Designing a minibinder against sporulation protein YqfC

A tyrosine on one strand of the bacterial sporulation protein YqfC offers a binder both an aromatic ring to lean on and a backbone to pair with. Our starting design, a 70-residue minibinder, uses both.

The target sequence is: MPRREMVVESLKLPKDSILGASIVTLTGNTDAFVENYRGIIEYTGDLILLQGKTCKIKICGKRLCIDYYTNEDMKISGLIEQICYL

The starting binder is: SPPDEPLLALFRNVAAPNEEDERDFIRYLKEGGLSDDEAAAEIQSFFRENGLRISEDIARRMVPVVRAMQ

Predicted starting complex, target first:
Amino acid sequence: MPRREMVVESLKLPKDSILGASIVTLTGNTDAFVENYRGIIEYTGDLILLQGKTCKIKICGKRLCIDYYTNEDMKISGLIEQICYL
Amino acid sequence: SPPDEPLLALFRNVAAPNEEDERDFIRYLKEGGLSDDEAAAEIQSFFRENGLRISEDIARRMVPVVRAMQ
């Protein structure tokens, strides 16, 4: 007798989305997608500095470009060399 | 090179709390007789006064974008 219905009922809560934590998703070293950022502090070809809820997110590289962003999400392209939390 | 739409959105977001200042600044960039170099410097200063540092290269790319605003 299959029990698949009971296995599917586990509940997952996306705590990062609920708490508003910033999420950085890297695709190799050429693309970053940032979720739940609060503000943009610095934007140059070598540095994008973002304000998160509790910390800042420092993205260092070369030829950095904000491809698009909304109030909450941002796509960055270029050569990403370092990501630091401040 | 950055696309124009994100640059326009960035300028509007920086200026949004002060719609009157935004309008006055756009008018200054359109009518003030500024060279492209001077306009880029003014854009950098406008961003810096509003808490956002941008490079000279990005500011130069913003010059035609801001001047085209209505």

All structures and binding outcomes here are computed predictions, with no experiment behind them.

That tyrosine is Tyr43. A binder loop runs alongside it, with Arg53 and Ser55 making backbone hydrogen bonds to the strand, flanked by Leu52 and Ile58. Ala9, Leu10 and Asn13 of the binder's first helix gather around target Tyr69. Each round edits the parent sequence, meaning the best binder so far.

We begin with Met62 to Phe, in the fourth helix, where the methionine has no lasting contact with the target. Relative to the parent sequence, the edit seems to leave predicted complex formation unaffected. The phenylalanine finds no steady partner either, although binder Asn13 now rests against target Tyr69. Met62 stays.

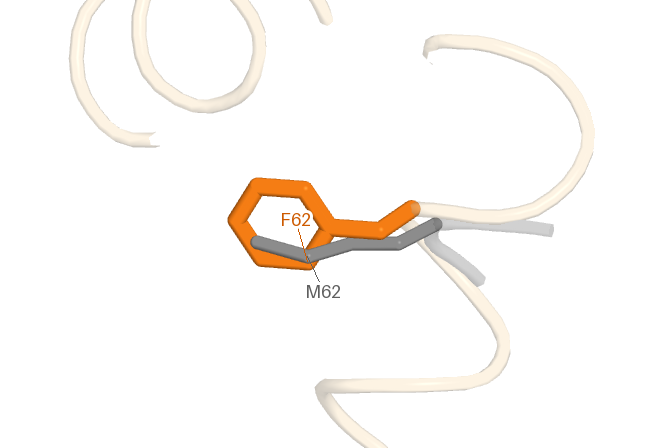
Met62 to Phe, with the old side chain gray and the new one orange; target residues, blue in these close-ups, are too distant to be drawn here. Here and below, any dashes link polar atoms that lie close in one sampled model; the text counts only contacts that most of the models share.

Next is Pro6 to Ser, in the first helix, where the proline only grazes target Ile66 through Tyr69. Against the parent sequence, the variant is predicted to bind much tighter. Serine hydrogen bonds to the backbone of target Ile66, which proline's side chain cannot do, and this probably anchors the helix. The edit is carried forward.

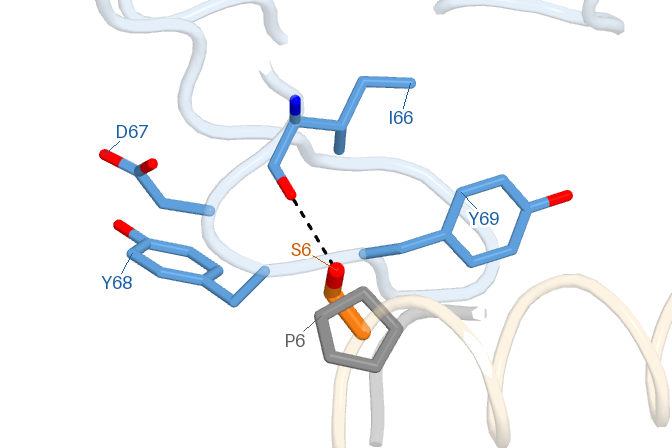
Pro6 to Ser, with target Ile66, Asp67, Tyr68 and Tyr69.

Pro2, in the binder's N-terminal loop, lies against target Cys65. If we change Pro2 to Arg, what we see is far looser modelled binding. The arginine merely brushes target Asp67 and Tyr68, while binder Pro3 loses its contact with Asp67 and Ile58 comes off target Thr44. The compact, rigid proline may be what keeps this end seated.

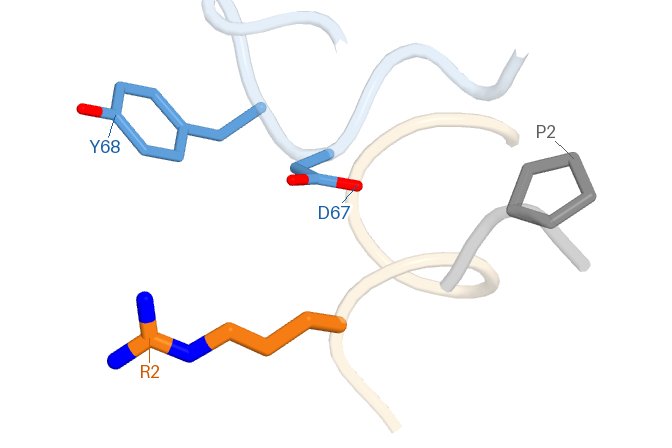
Pro2 to Arg near target Asp67 and Tyr68, with the old binder laid onto the new pose.

Ile58 to Val shortens a fourth-helix side chain that touches target Tyr43 and Thr44. Predicted affinity worsens sharply. Valine keeps Tyr43 but no longer reaches Thr44, suggesting that a single methyl group matters to the fit.

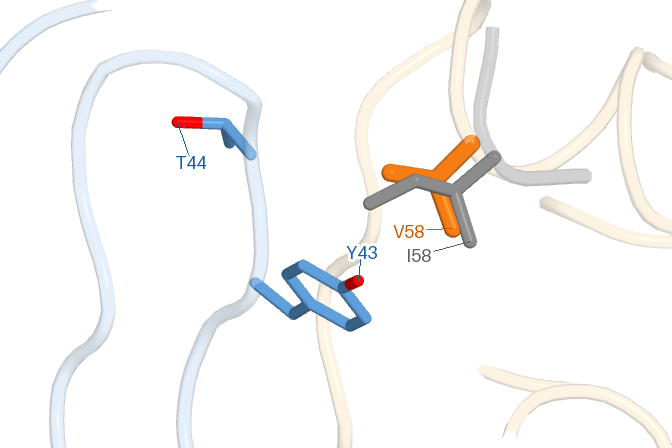
Ile58 to Val, with target Tyr43 and Thr44.

Let's talk about Ile58 to Met, which offers the same two target residues a longer, unbranched chain. It badly hurts predicted binding. The binder cannot be placed reliably, so there are no contacts to interpret, though hydrophobicity alone appears insufficient.

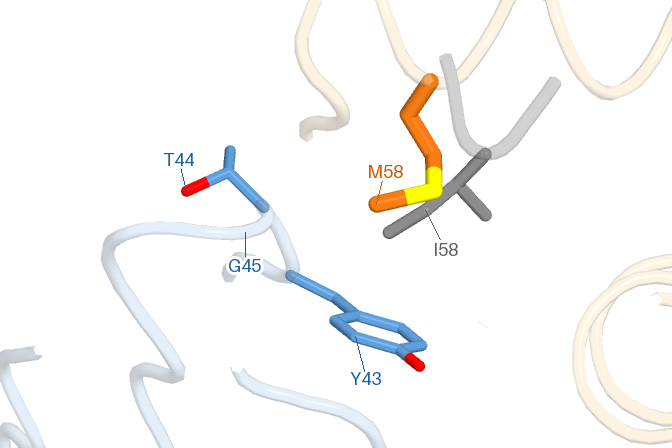
Ile58 to Met, with target Tyr43, Thr44 and Gly45.

Ile58 to Tyr brings an aromatic ring to that contact with Tyr43 and Thr44. The variant is expected to bind far more weakly than the parent sequence. Yet tyrosine keeps both partners, adds target Gly45 and hydrogen bonds to the backbone of target Leu64, so the contacts do not explain the loss. Together, these substitutions suggest a site suited to isoleucine's particular shape.

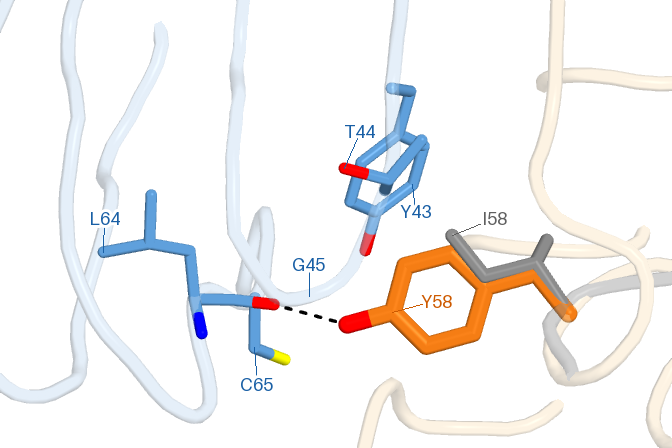
Ile58 to Tyr near target Tyr43, Thr44, Gly45 and Leu64, with the old binder laid onto the new pose.

Back in the N-terminal loop, Pro3 to Arg replaces a ring that rests on target Asp67. Relative to the parent sequence, the edit is predicted to disfavor complex formation. Arginine forms a salt bridge with Asp67, hydrogen bonds to target Ser77 and touches Cys65. However, binder Pro2 loses Cys65 and Ile58 loses Thr44, which may outweigh those gains.

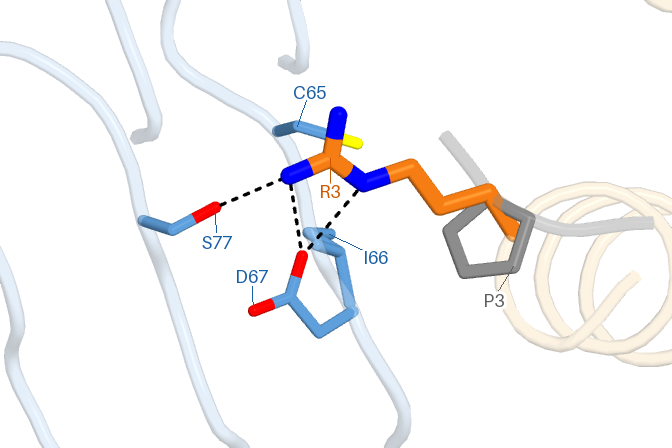
Pro3 to Arg, with target Cys65, Ile66, Asp67 and Ser77.

Pro3 to His swaps the same proline on Asp67 for an imidazole. Set against the parent sequence, this variant is computed to bind more weakly. Histidine settles on target Cys65, and the same Pro2 and Ile58 contacts disappear. Both replacements seem to take over their neighbor's place, so the prolines may serve to keep this loop in register.

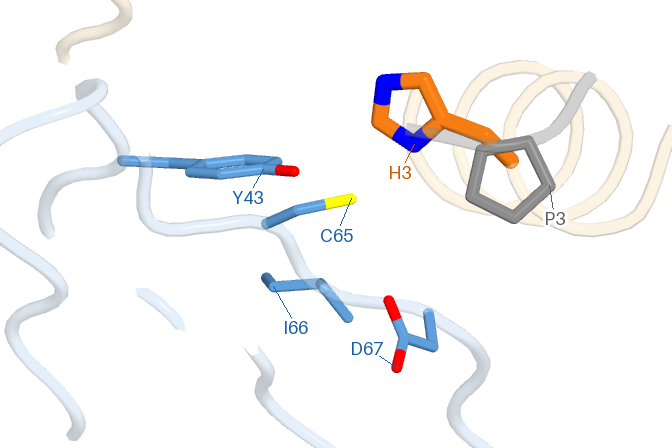
Pro3 to His, with target Tyr43, Cys65, Ile66 and Asp67.

Binder Ser55, in the strand-pairing loop, shares a backbone hydrogen bond with target Tyr43 and touches Thr44. If we change Ser55 to Gly, we see tighter predicted binding. Glycine gives up Thr44 but keeps the backbone bond, and binder Asp57 gains a hydrogen bond to the backbone of target Gly45. Removing the side chain probably lets the loop settle more comfortably along the strand. Gly55 joins Ser6 in the parent sequence.

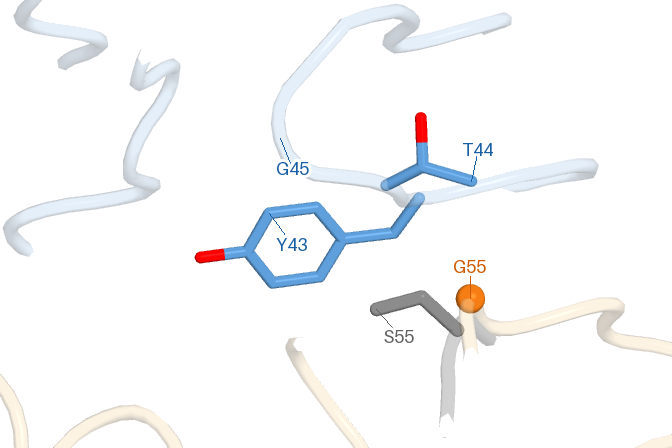
Ser55 to Gly, with target Tyr43, Thr44 and Gly45.

Gly55 to Tyr adds bulk where only backbone meets target Tyr43. Computed affinity falls steeply. The binder adopts a different pose, with the tyrosine against target Gly39, Ile41 and Gln51 and its backbone paired with Ile40. Presumably the original arrangement cannot accommodate the ring.

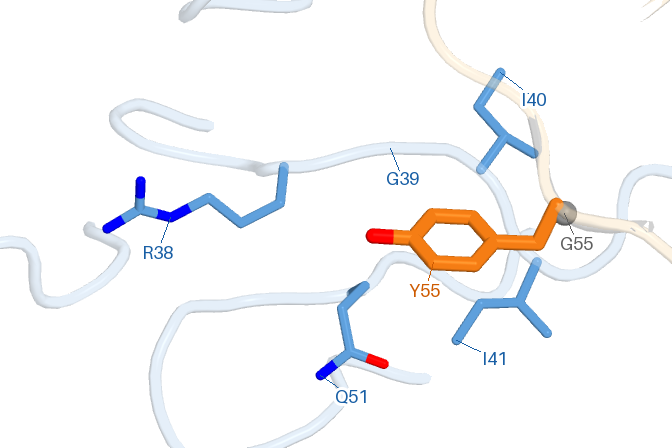
Gly55 to Tyr near target Gly39, Ile40, Ile41 and Gln51, with the old binder laid onto the new pose.

Now consider Leu52 to Lys, in the same loop, where leucine covers target Ile40, Ile41 and Glu42. The edit severely hurts modelled binding. No trustworthy pose emerges, but placing a charge against two isoleucines is a plausible cost.

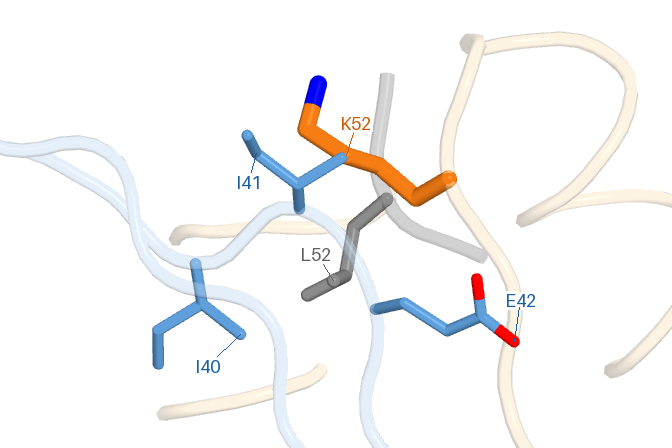
Leu52 to Lys, with target Ile40, Ile41 and Glu42.

Binder Arg53 pairs its backbone with target Ile41 and Tyr43, while its side chain lies along Glu42 and forms a salt bridge with it. The Arg53 to Glu variant is expected to show much weaker binding than the parent sequence. Its placement is uncertain, possibly because repulsion from Glu42 has replaced attraction.

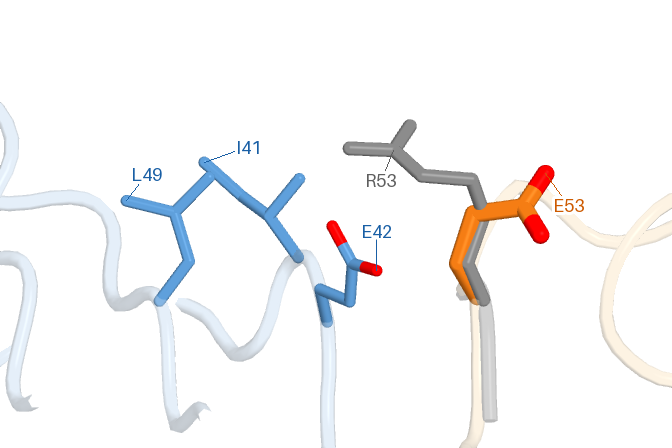
Arg53 to Glu near target Ile41, Glu42 and Leu49, with the variant laid onto the earlier design's pose.

Gly55 to Arg puts a long, charged chain at the backbone contact with target Tyr43. Compared with the parent sequence, it seems to strongly disfavor predicted complex formation. The binder finds no convincing seat. As with tyrosine, crowding or the loss of glycine's backbone freedom could be responsible.

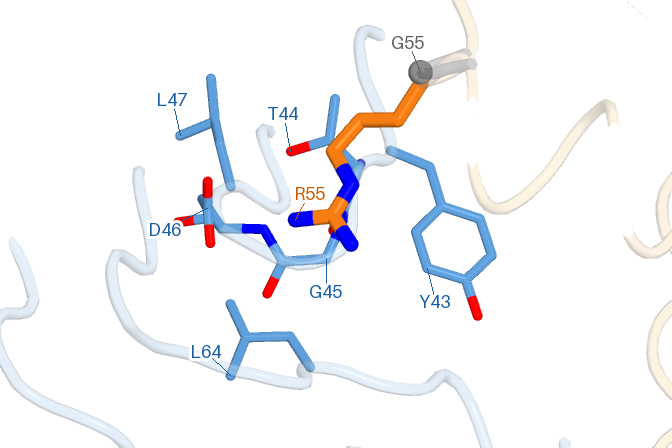
Gly55 to Arg near target Tyr43, Thr44, Gly45 and Asp46, with the variant laid onto the earlier design's pose.

Ser6 to Tyr enlarges the residue that hydrogen bonds to the backbone of target Ile66. Versus the parent sequence, the variant is modelled to bind far more weakly. The ring lies against target Tyr68 and Tyr69, but the Ile66 bond is gone, binder Ala9 no longer nestles against Tyr69, and Asp57 loses its bond to target Gly45. Tyrosine's hydroxyl probably sits too far out to stand in for serine's.

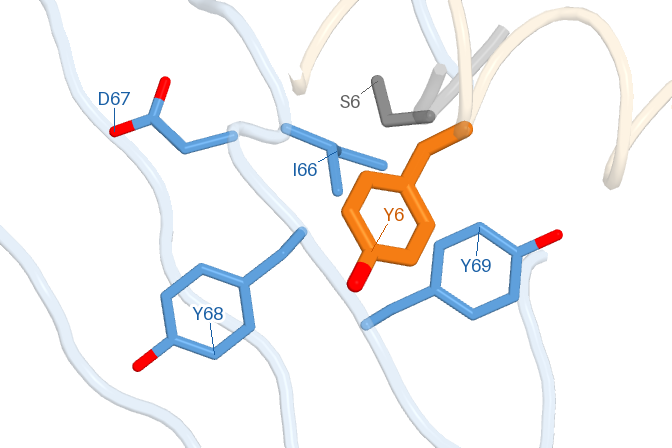
Ser6 to Tyr, with target Ile66, Asp67, Tyr68 and Tyr69.

If we introduce Arg53 to Gly, removing the side chain that pairs with target Glu42, we see much looser predicted binding. No dependable complex is found. Glycine could in principle make the same backbone bonds, so the lost side chain or the added flexibility is the likely trouble.

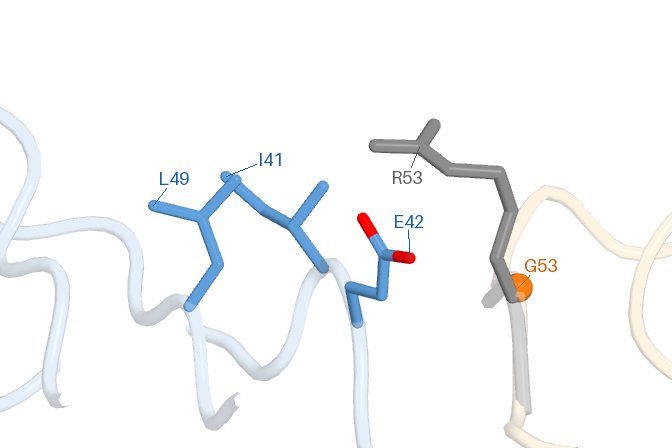
Arg53 to Gly near target Ile41, Glu42 and Leu49, with the variant laid onto the earlier design's pose.

Arg53 to Met keeps a long side chain but drops the charge that meets Glu42. Predicted affinity is greatly reduced. The pose shifts, with methionine pairing its backbone with target Arg38 and Ile40 and touching Gly39, Ile41 and Gln51. Binder Ser6 picks up target Tyr43 and Tyr69, but Leu10 leaves Tyr43, Leu52 leaves Ile40, and Ala9 loses its hydrogen bond to Tyr69. The salt bridge, absent from every replacement here, may set the loop's register along the strand.

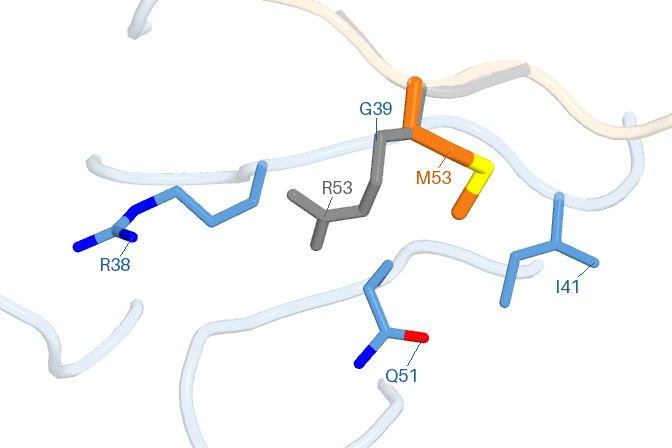
Arg53 to Met near target Arg38, Gly39, Ile41 and Gln51, with the old binder laid onto the new pose.

Take Gly55 to Thr, which adds a small, branched side chain where the backbone meets target Tyr43. It hurts computed binding greatly, and the binder's position is left unresolved. Every side chain tried here, serine included, fares worse than glycine, which points to tight space or a demanding backbone geometry.

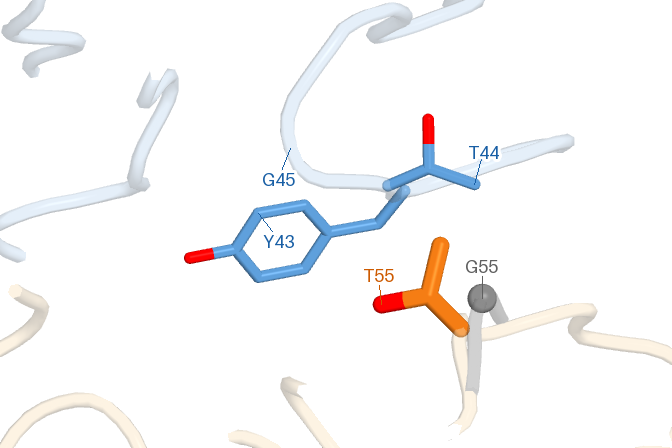
Gly55 to Thr, with target Tyr43, Thr44 and Gly45.

Asn13 to Asp changes a first-helix residue that, in the current parent sequence, only skims target Tyr69. The variant is expected to show stronger binding than its parent. Aspartate both rests against Tyr69 and hydrogen bonds to it, perhaps because a carboxylate accepts a bond from the phenolic hydroxyl more readily than an amide does. The edit is kept.

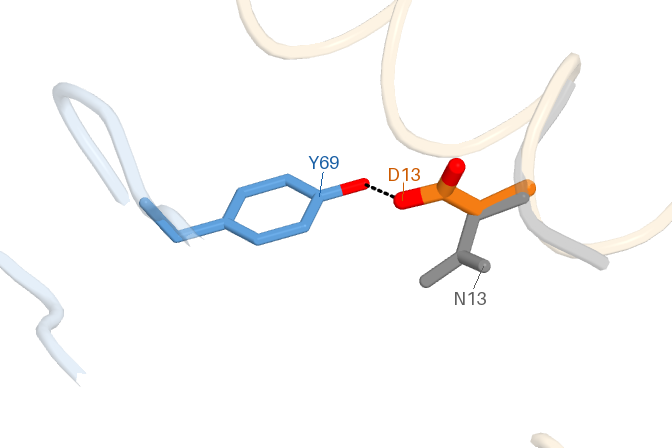
Asn13 to Asp, with target Tyr69.

The best design overall combines Pro6 to Ser, Ser55 to Gly and Asn13 to Asp. It is predicted to bind far better than the starting design, with a confidently modelled interface.

Its sequence is: SPPDESLLALFRDVAAPNEEDERDFIRYLKEGGLSDDEAAAEIQSFFRENGLRIGEDIARRMVPVVRAMQ

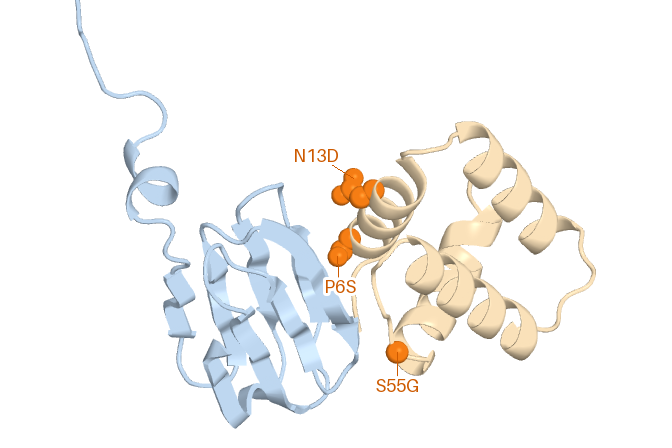
The final complex, with the target pale blue, the binder pale orange and the side chains that differ from the start as orange spheres.

Against this target, the predictions favor a binder loop whose backbone pairs with the strand at Ile41 and Tyr43. That loop does best with hydrophobic Leu52 over target Ile40 and Ile41, positive Arg53 opposite target Glu42, and no side chain at position 55. Just beyond it, binder Asp57 reaches the backbone of target Gly45, and Ile58 fits against Tyr43 and Thr44.

Along the target stretch from Cys65 to Tyr69, they favor prolines at binder positions 2 and 3, a small hydrogen bond donor at 6 for the Ile66 backbone, and a carboxylate at 13 to join Ala9 and Leu10 around Tyr69. They disfavor bulk at 6 or 55, lysine at 52, loss of the positive charge at 53, and reshaping Ile58. Extra contacts tend not to pay in these models when they displace existing ones or move the loop along the strand.